# Shaping a nanobody against a PepSY domain

The target is a PepSY domain-containing protein from the Rhizobium/Agrobacterium group: MFKTALAGALTLAALSSLALSSPALADDDNAACTKEPKAKWMTTEAISAKAVAAGYKDVKKVKVEGTCYEVYAKTAKNERAEVVMNPMTGDVVKVETSE

The starting nanobody: QVQLVESGGGLVQAGGSLRLSCAASGLTFSSSILGWFRQAPGKEREFVAAILRSGETFYADSVKGRFTISRDNSKNTQYLQMNSLKPEDTAVYYCAAMTVTGGWISEFNTYWGQGTQVTVSS

Backbone model:
Amino acid sequence: MFKTALAGALTLAALSSLALSSPALADDDNAACTKEPKAKWMTTEAISAKAVAAGYKDVKKVKVEGTCYEVYAKTAKNERAEVVMNPMTGDVVKVETSE
Amino acid sequence: QVQLVESGGGLVQAGGSLRLSCAASGLTFSSSILGWFRQAPGKEREFVAAILRSGETFYADSVKGRFTISRDNSKNTQYLQMNSLKPEDTAVYYCAAMTVTGGWISEFNTYWGQGTQVTVSS
């Protein structure tokens, strides 16, 4: 039952190598999903179709969250999910499930 | 009252073709996202194909190159052309329509047909 709890093991080493103190806040470092402007993003209906193609169901809502789409849907096991997706590619970046 | 009615299912030999139709009442397909899903015995319903209002299409990997979704908005009907059918395509096929509402946050409601049986014999 812990197939959705895969993350969390890898992130700490990256912080020490990131002591670059870069001033470029508009570059890759602040983009959870994309740096492209919202005018270039696929539509919410296109992202909902990609979520369904990825195996999520019952898409109820899509909203903008930062540089990402957040898709409210259910997993194949009928768990509520917030699916964070790249609005340019449709790739799933993160999934948060709740009960 | 929204109703979606599938037709065109049946028994076909492997390698054959079928065309499914889905007609709607109480809902205008030209303003909806349309799709097809299927459910084999003992399995969960799975995505097959979708077509957006823009005409952009999406397919499950298992059917790409063999199935084609289309719509005819003047007849309020969507279609699924299924070619090169395999026994593993055997399932109840459901048409779906999804309405979109809201402003800066999109909200969706999905309507389902009752399904049509497709059986592919080897």
């Amino acid at each position: 039952m812990f197939k959705t709890a895969l993350a969390g093991a890898l992130t700490l080493a990256a912080l020490s190598s990131l002591a670059l103190s870069s001033p470029a806040l508009a570059d890759d470092d602040n983009a959870a999903c994309t740096k492209e402007p919202k005018a270039k993003w696929m539509t919410t209906e296109a992202i909902s179709a990609k979520a369904v193609a990825a195996g999520y169901k019952d898409v109820k809502k899509v909203k903008v969250e930062g540089t990402c789409y957040e898709v409210y849907a259910k997993t194949a096991k009928n768990e509520r999910a917030e699916v964070v997706m790249n609005p340019m590619t449709g790739d799933v970046v993160k999934v948060e499930t709740s009960e | 009252q929204v109703q979606l009615v599938e037709s065109g299912g049946g028994l076909v030999q492997a390698g054959g073709s079928l065309r499914l139709s889905c007609a709607a009442s109480g809902l205008t397909f030209s303003s909806s996202i349309l799709g097809w899903f299927r459910q084999a015995p003992g399995k969960e319903r799975e995505f097959v194909a979708a077509i957006l209002r823009s005409g952009e299409t999406f397919y499950a990997d298992s059917v790409k190159g063999r199935f084609t979704i289309s719509r005819d908005n003047s007849k309020n009907t969507q279609y699924l052309q299924m070619n090169s059918l395999k026994p593993e395509d055997t399932a109840v096929y459901y048409c779906a329509a999804m309405t979109v509402t809201g402003g800066w946050i999109s909200e969706f409601n999905t309507y389902w047909g009752q399904g049509t049986q497709v059986t592919v014999s080897s």

Numbering is sequential along each chain, with no antibody scheme. The site comprises a target helix (Thr44 to Ala53), a loop (Tyr56 to Val59) and a strand (Lys60 to Val62). The nanobody's CDR1, CDR2 and framework meet the helix, while CDR3 pairs with the strand. All structures and binding outcomes here are computed, and none has been checked by experiment.

Each variant is built from, and compared with, the best design so far, called the template.

## 1. S54N, W104E, E107Q

Binder Glu107 rests against target Lys61; binder Ser54 and Trp104 have no stable contacts. The calculation favors this variant, which becomes the template. Glu104 and Gln107 only graze the target strand and Asn54 stays clear, so contacts do not explain the gain.

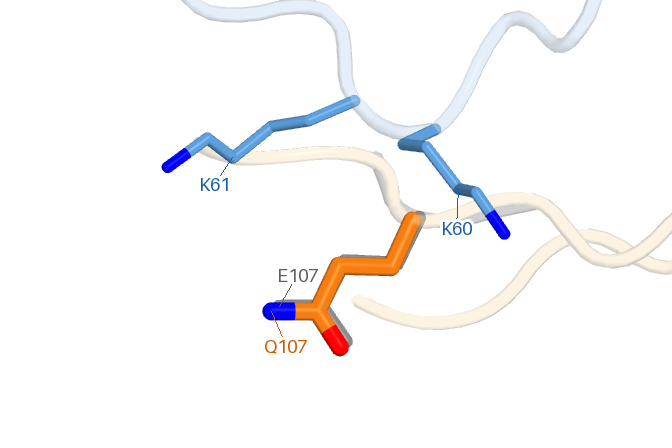
E107Q, with the old side chain gray, the new one orange, and target Lys60 and Lys61 blue. In every panel, a dashed line is a polar contact in that particular model; the text goes by what most predictions agree on, which may be fewer bonds.

## 2. S32Y, I33T, F108P

Binder Ile33 touches target Glu45, Ser32 has no steady partner, and Phe108 spans helix and strand, pairing backbones with target Lys60. The variant is far superior by the score, and all three substitutions carry forward.

In a shifted pose, Thr33 hydrogen-bonds to target Glu45, Pro108 lies against target Asp58, Val59 and Lys60, and Tyr32 remains free. A hydroxyl plausibly suits the carboxylate better than a hydrocarbon does, though its contribution is not isolated.

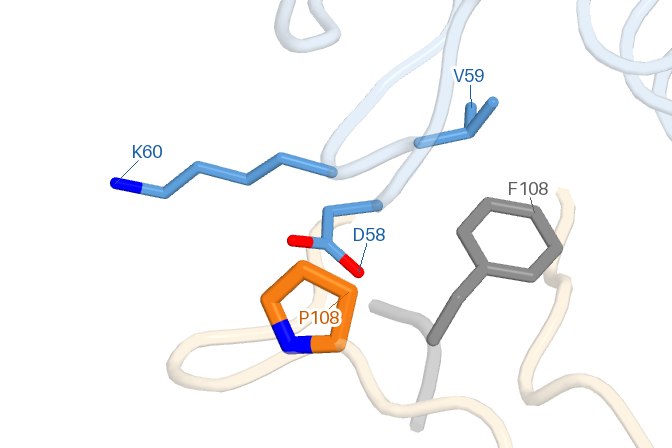
F108P near target Asp58, Val59 and Lys60, with the old binder overlaid on the new pose.

## 3. G102D, E104Y, P108E

Binder Gly102 brushes target Thr44, Glu104 forms a salt bridge with target Lys60, and Pro108 covers the target loop. The score is about level, so the template stays. The pose moves: Asp102 remains peripheral and Glu108 disengages, while Tyr104 spreads along the target strand, perhaps compensating.

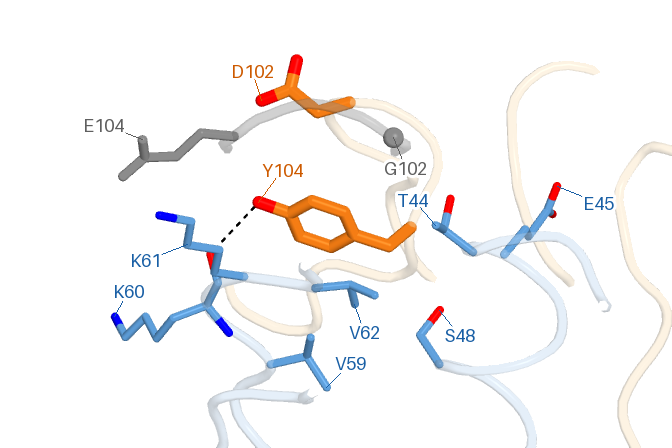
E104Y and G102D near target Thr44 and Lys60 to Val62, with the old binder overlaid on the new pose.

## 4. R53F, F58D, E104A, S106V

Binder Arg53 and Glu104 form salt bridges with target Glu45 and Lys60, respectively. Binder Phe58 covers target Ala46, Ala49 and Lys50, and Ser106 skims the strand. These substitutions are predicted to weaken binding greatly. No reliable pose emerges, possibly because charge pairing and aromatic packing disappear together.

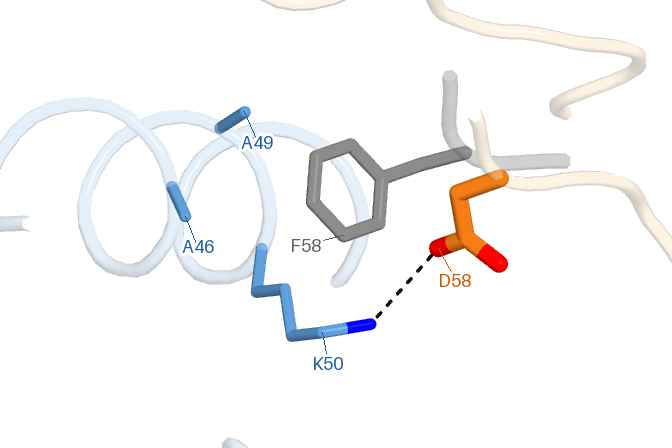
F58D with target Ala46, Ala49 and Lys50.

## 5. R53M, S106R, N109Y

Binder Arg53 pairs with target Glu45, while Ser106 and Asn109 graze target Lys60 and Asp58. The calculation strongly disfavors the variant. Met53 still touches the glutamate, Arg106 makes a backbone hydrogen bond to target Lys60, and Tyr109 stays marginal. The salt bridges from binder positions 53 and 104 both vanish, which may contribute.

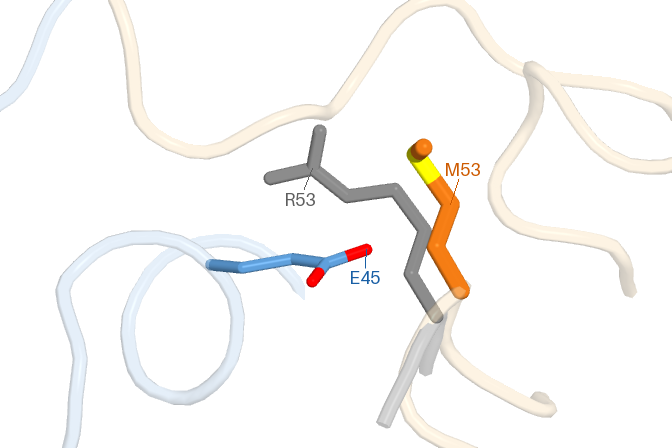
R53M beside target Glu45.

## 6. G102V, P108H, T110R

Binder Pro108 sits on the target loop, with Gly102 and Thr110 at the interface's fringe. The result is far inferior by the score. Val102 stays peripheral, but His108 hydrogen-bonds to target Ser48 and Arg110 pairs with target Asp58. These gains apparently cannot offset a pose shift that separates binder Met98 from target Val52 and binder Glu104 from target Lys60.

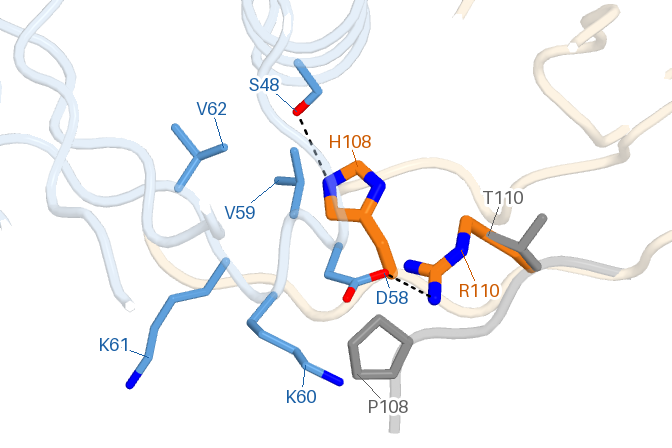
P108H and T110R near target Ser48 and Asp58, with the old binder overlaid on the new pose.

## 7. L52I, M98W, T101H, E104G

Binder Leu52 and Met98 lie on the helix, Thr101 brushes it, and Glu104 pairs with target Lys60. Predicted binding weakens sharply. Ile52 and Trp98 keep their predecessors' partners, but His101 and Gly104 have none, and binder Ile105 loses its backbone bond to the strand. Glycine's flexibility may loosen CDR3.

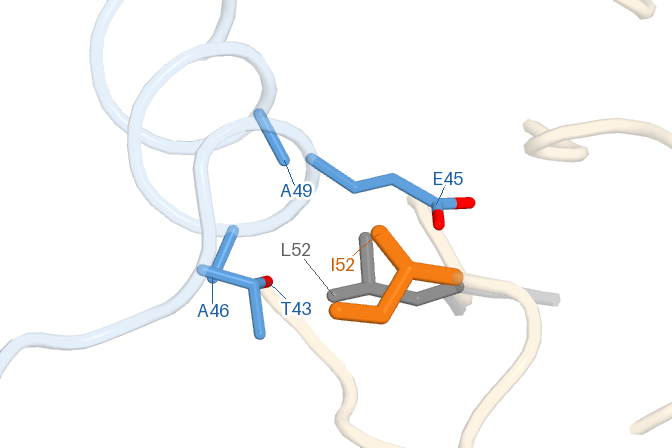
L52I near target Glu45 and Ala46.

## 8. Y32D, R53K, V100A, G103R

Binder Arg53 and Val100 both contact target Glu45, Gly103 skims the strand, and Tyr32 is unengaged. This combination is heavily disfavored by the calculation and cannot be placed with confidence. Lysine keeps the charge but not arginine's geometry, and Arg103 may crowd the interface.

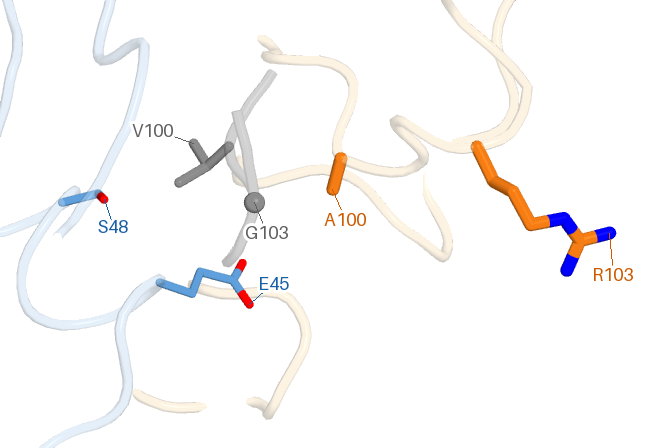
G103R and V100A near target Glu45 and Ser48, overlaid on the template's pose.

## 9. L34M, T99P, G102N, S106D

Binder Leu34 and Thr99 lack steady contacts, while Gly102 and Ser106 lightly touch target Thr44 and Lys60. The substitutions are predicted to strengthen binding, giving a new template.

The new residues make little or no contact, but the pose shifts. Binder Gly103 now bonds through its backbone to target Thr44 and Glu45, and binder Phe47 meets target Val52, although Glu104 loses its salt bridge. The benefit may be indirect, through a reshaped CDR3.

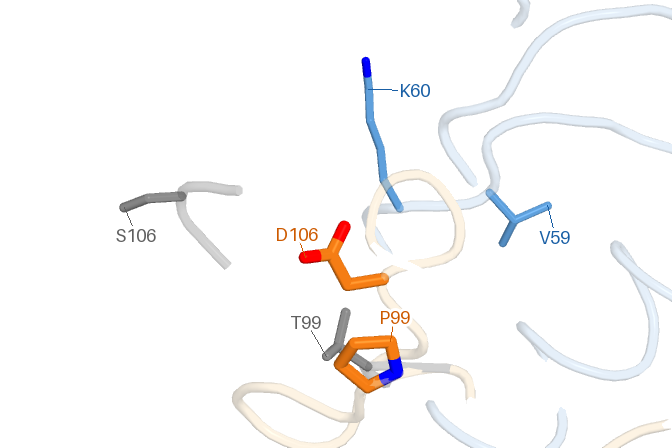
S106D and T99P with target Val59 and Lys60, the old binder overlaid on the new pose.

## 10. N102L, Q107K, P108N

Binder Gln107 now hydrogen-bonds to the backbone of target Asp58 and Val59. Pro108 contacts target Asp58 and Lys60, and Asn102 is peripheral. By the score, this variant is markedly inferior. Leu102 adds little, Lys107 retains only target Val52, and Asn108 only target Asp58. Losing glutamine's hydrogen bonds is a likely cost.

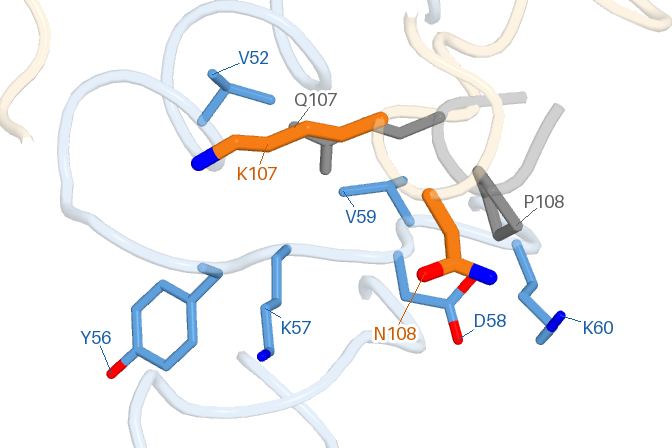
Q107K and P108N near target Val52 and Asp58 to Lys60.

## 11. L52F, V100Q, G103D, I105F

All four original binder residues contact target Glu45, and Ile105 also reaches target Ser48 and Ala49. A large weakening of binding is predicted, with no dependable pose. Extra bulk and an acid near the glutamate could both be responsible.

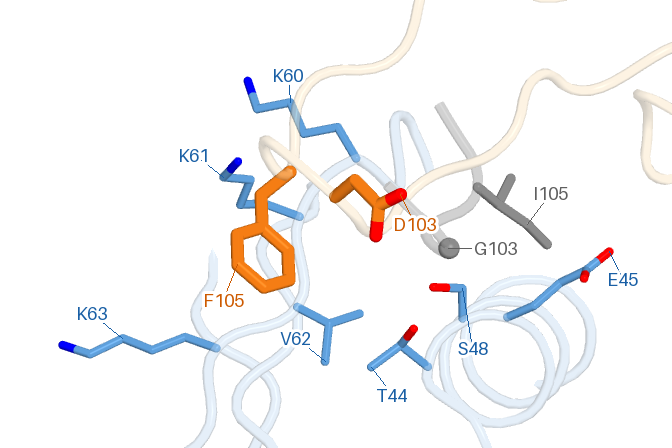
I105F and G103D near target Thr44, Glu45 and Ser48, overlaid on the template's pose.

## 12. L52R, F58Y, P108K

Binder Leu52 and Phe58 flank target Ala46, while Pro108 meets target Asp58 and Lys60. The calculation disfavors the trio by a wide margin. Its placement is uncertain, but a charged arginine may fit poorly where leucine lay against the helix.

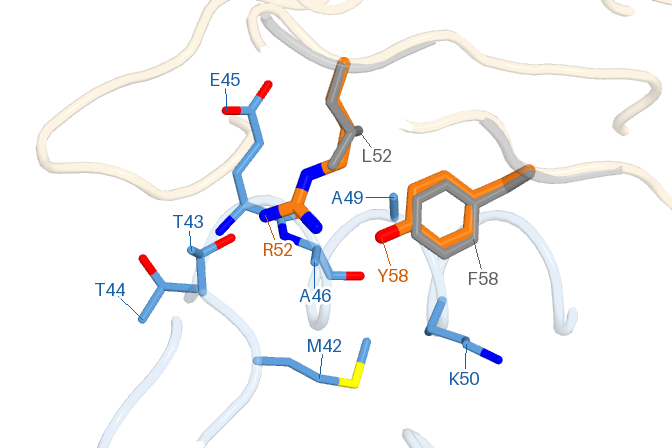
L52R and F58Y near target Glu45, Ala46 and Lys50, overlaid on the template's pose.

## 13. P99T, E104W, P108F

Binder Glu104 touches target Lys61 and Val62, Pro108 touches target Asp58 and Lys60, and Pro99 has no partner. Predicted binding is essentially unchanged, and the template is retained. Thr99 stays free and Phe108 makes only glancing contact. Trp104 may compensate by reaching target Thr44 and bonding to the backbone of target Lys60.

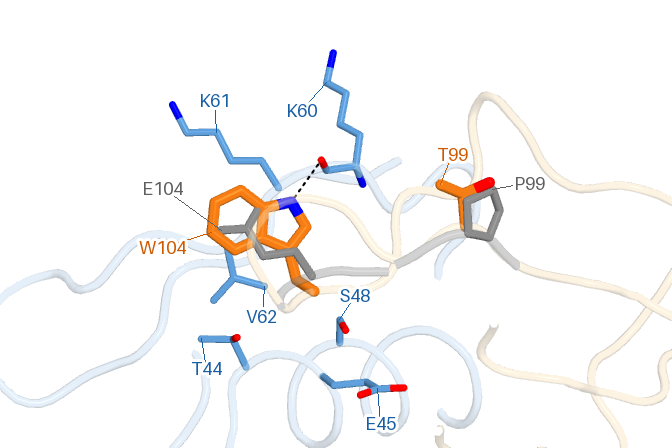
E104W and P99T with target Thr44 and Lys60 to Val62.

## 14. L52Y, E56F, F58Y

Binder Leu52 and Phe58 press against the helix, where binder Glu56 grazes target Ala46. The variant proves far inferior by the score. Without a trustworthy pose the cause is unclear, though three larger side chains may overfill this surface.

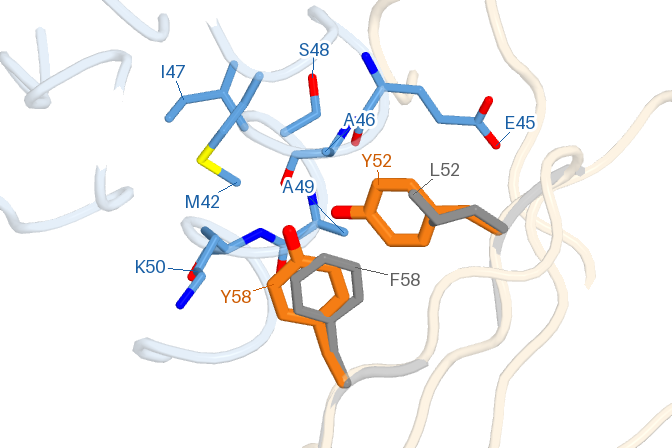
L52Y and F58Y along target Glu45 to Lys50, overlaid on the template's pose.

## 15. I105V, Q107E, P108F

Binder Ile105 lies on the helix, while Gln107 and Pro108 hold the target loop. These changes are predicted to weaken binding substantially. Val105 keeps the helix contacts, and Phe108 keeps only target Asp58. Glu107 still hydrogen-bonds to the loop but brings a negative charge near that aspartate, suggesting repulsion.

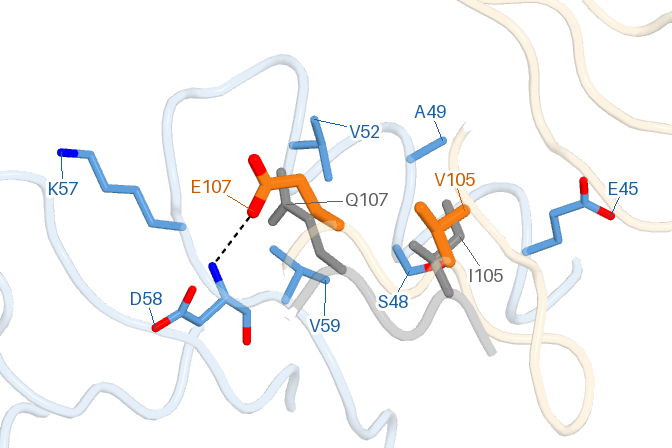
Q107E and I105V near target Ser48, Asp58 and Val59.

## 16. F58R, G103S, P108R

Binder Phe58 covers target Ala46, Ala49 and Lys50, Gly103 bonds to the helix's start, and Pro108 meets target Asp58 and Lys60. The set is strongly disfavored by the calculation. Ser103 preserves the backbone bonds, but Arg58 loses both alanines. Arg58 and Arg108 also approach target Lys50 and Lys60, respectively, probably causing repulsion.

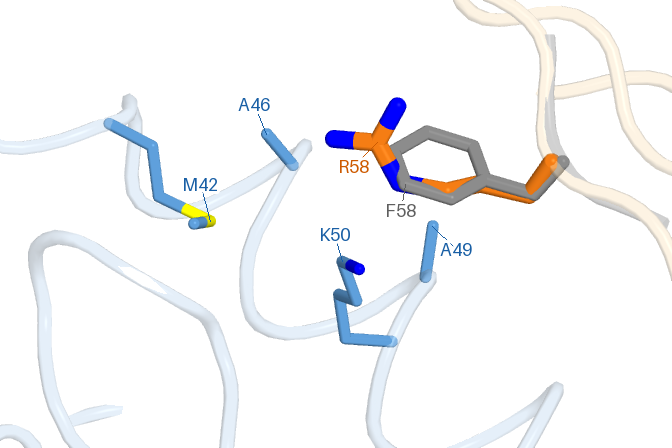
F58R beside target Ala46, Ala49 and Lys50.

## 17. L52H, F58E, V100I, E104N

Binder Leu52, Phe58 and Val100 contact the helix, and Glu104 the strand. Binding is predicted to weaken considerably, and no convincing pose is found. Polar replacements in CDR2 may undermine its hydrophobic packing.

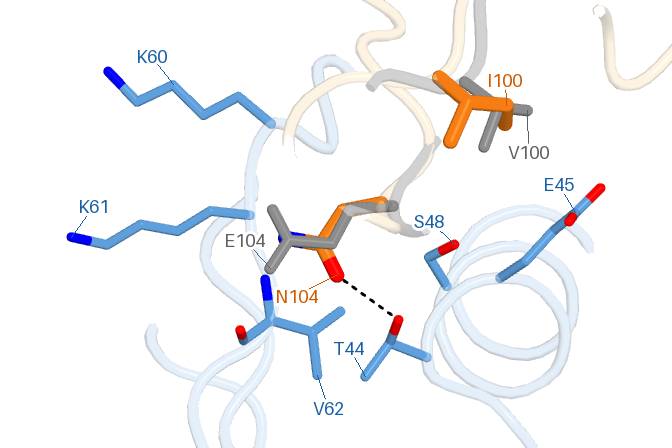
E104N and V100I with target Glu45, Lys61 and Val62.

## 18. R53Y, V100R, E104D

Binder Arg53 and Val100 engage target Glu45, while Glu104 rests on target Lys61 and Val62. The score marks this variant as much inferior. Its pose is unresolved, but an arginine in CDR3 apparently cannot stand in for the one in CDR2 in this combination.

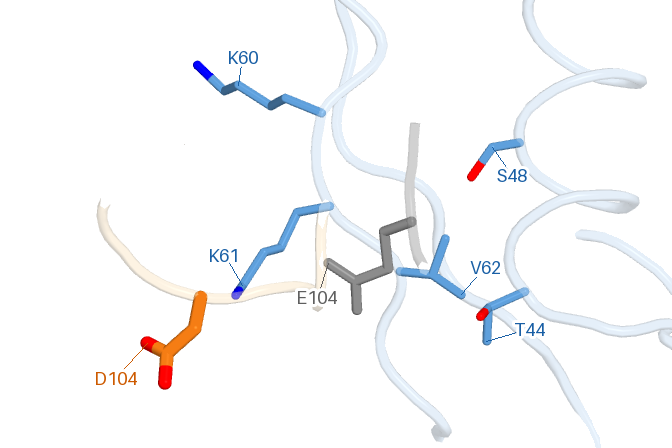
E104D near target Lys60 to Val62, overlaid on the template's pose.

## 19. E56Y, F58W, I105Y, Q107V

Binder Phe58 and Ile105 sit on the helix, Glu56 skims it, and Gln107 bonds to the target loop. The calculation heavily disfavors the result. In a shifted pose, Tyr56 is free, Trp58 loses target Ala46, and Tyr105 and Val107 move toward target Lys60. Binder Gly103 also loses its backbone bonds, suggesting that CDR3 is unseated.

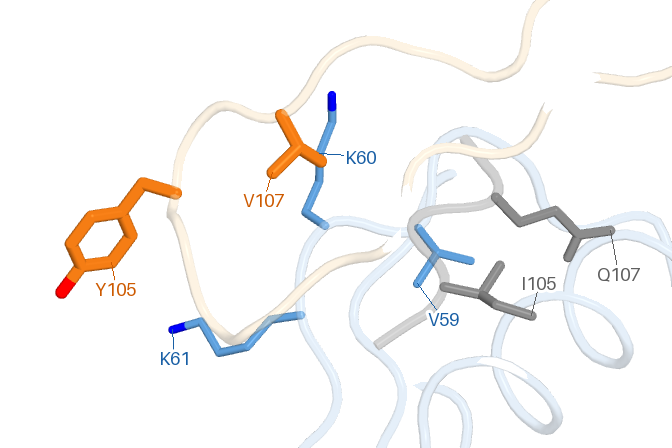
Q107V and I105Y near target Val59 to Lys61, with the old binder overlaid on the new pose.

## What this target wants

The best design is variant 9, far superior to the start by the score and with a confidently predicted interface. It carries S32Y, I33T, L34M, S54N, T99P, G102N, W104E, S106D, E107Q and F108P.

Its sequence: QVQLVESGGGLVQAGGSLRLSCAASGLTFSSYTMGWFRQAPGKEREFVAAILRNGETFYADSVKGRFTISRDNSKNTQYLQMNSLKPEDTAVYYCAAMPVTNGEIDQPNTYWGQGTQVTVSS

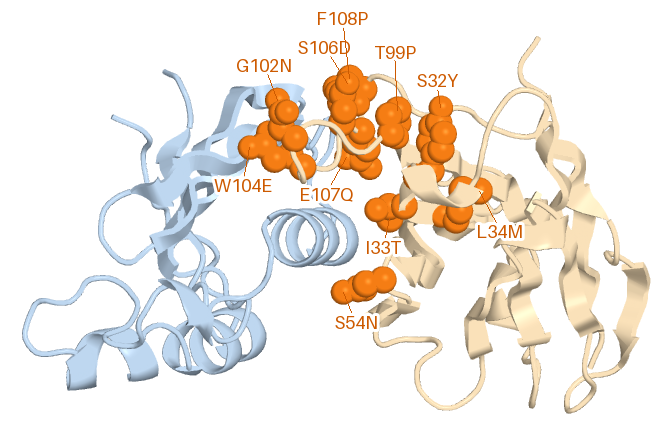
The final complex, with the target pale blue, the binder pale orange and the substituted side chains as orange spheres.

Because substitutions came in groups, preferences at single positions are inferences. The predictions favor surrounding target Glu45 with a hydroxyl from binder Thr33, a positive charge from Arg53, and aliphatic packing from Leu52, Val100 and Ile105. Further along the helix, binder Phe58 covers target Ala46 and Ala49, while framework Phe37 and Phe47 meet target Val52.

In CDR3, they favor Gly103 bonding through its backbone to the helix's start, and a neutral amide, Gln107, bonding to the target loop. Binder Glu104 and Pro108 are more negotiable: an aromatic at 104 combined with a replacement at 108 can break even.

The predictions argue against removing binder Arg53, putting charge or extra bulk at binder positions 52 and 58, and placing like charges beside target Lys50, Asp58 or Lys60.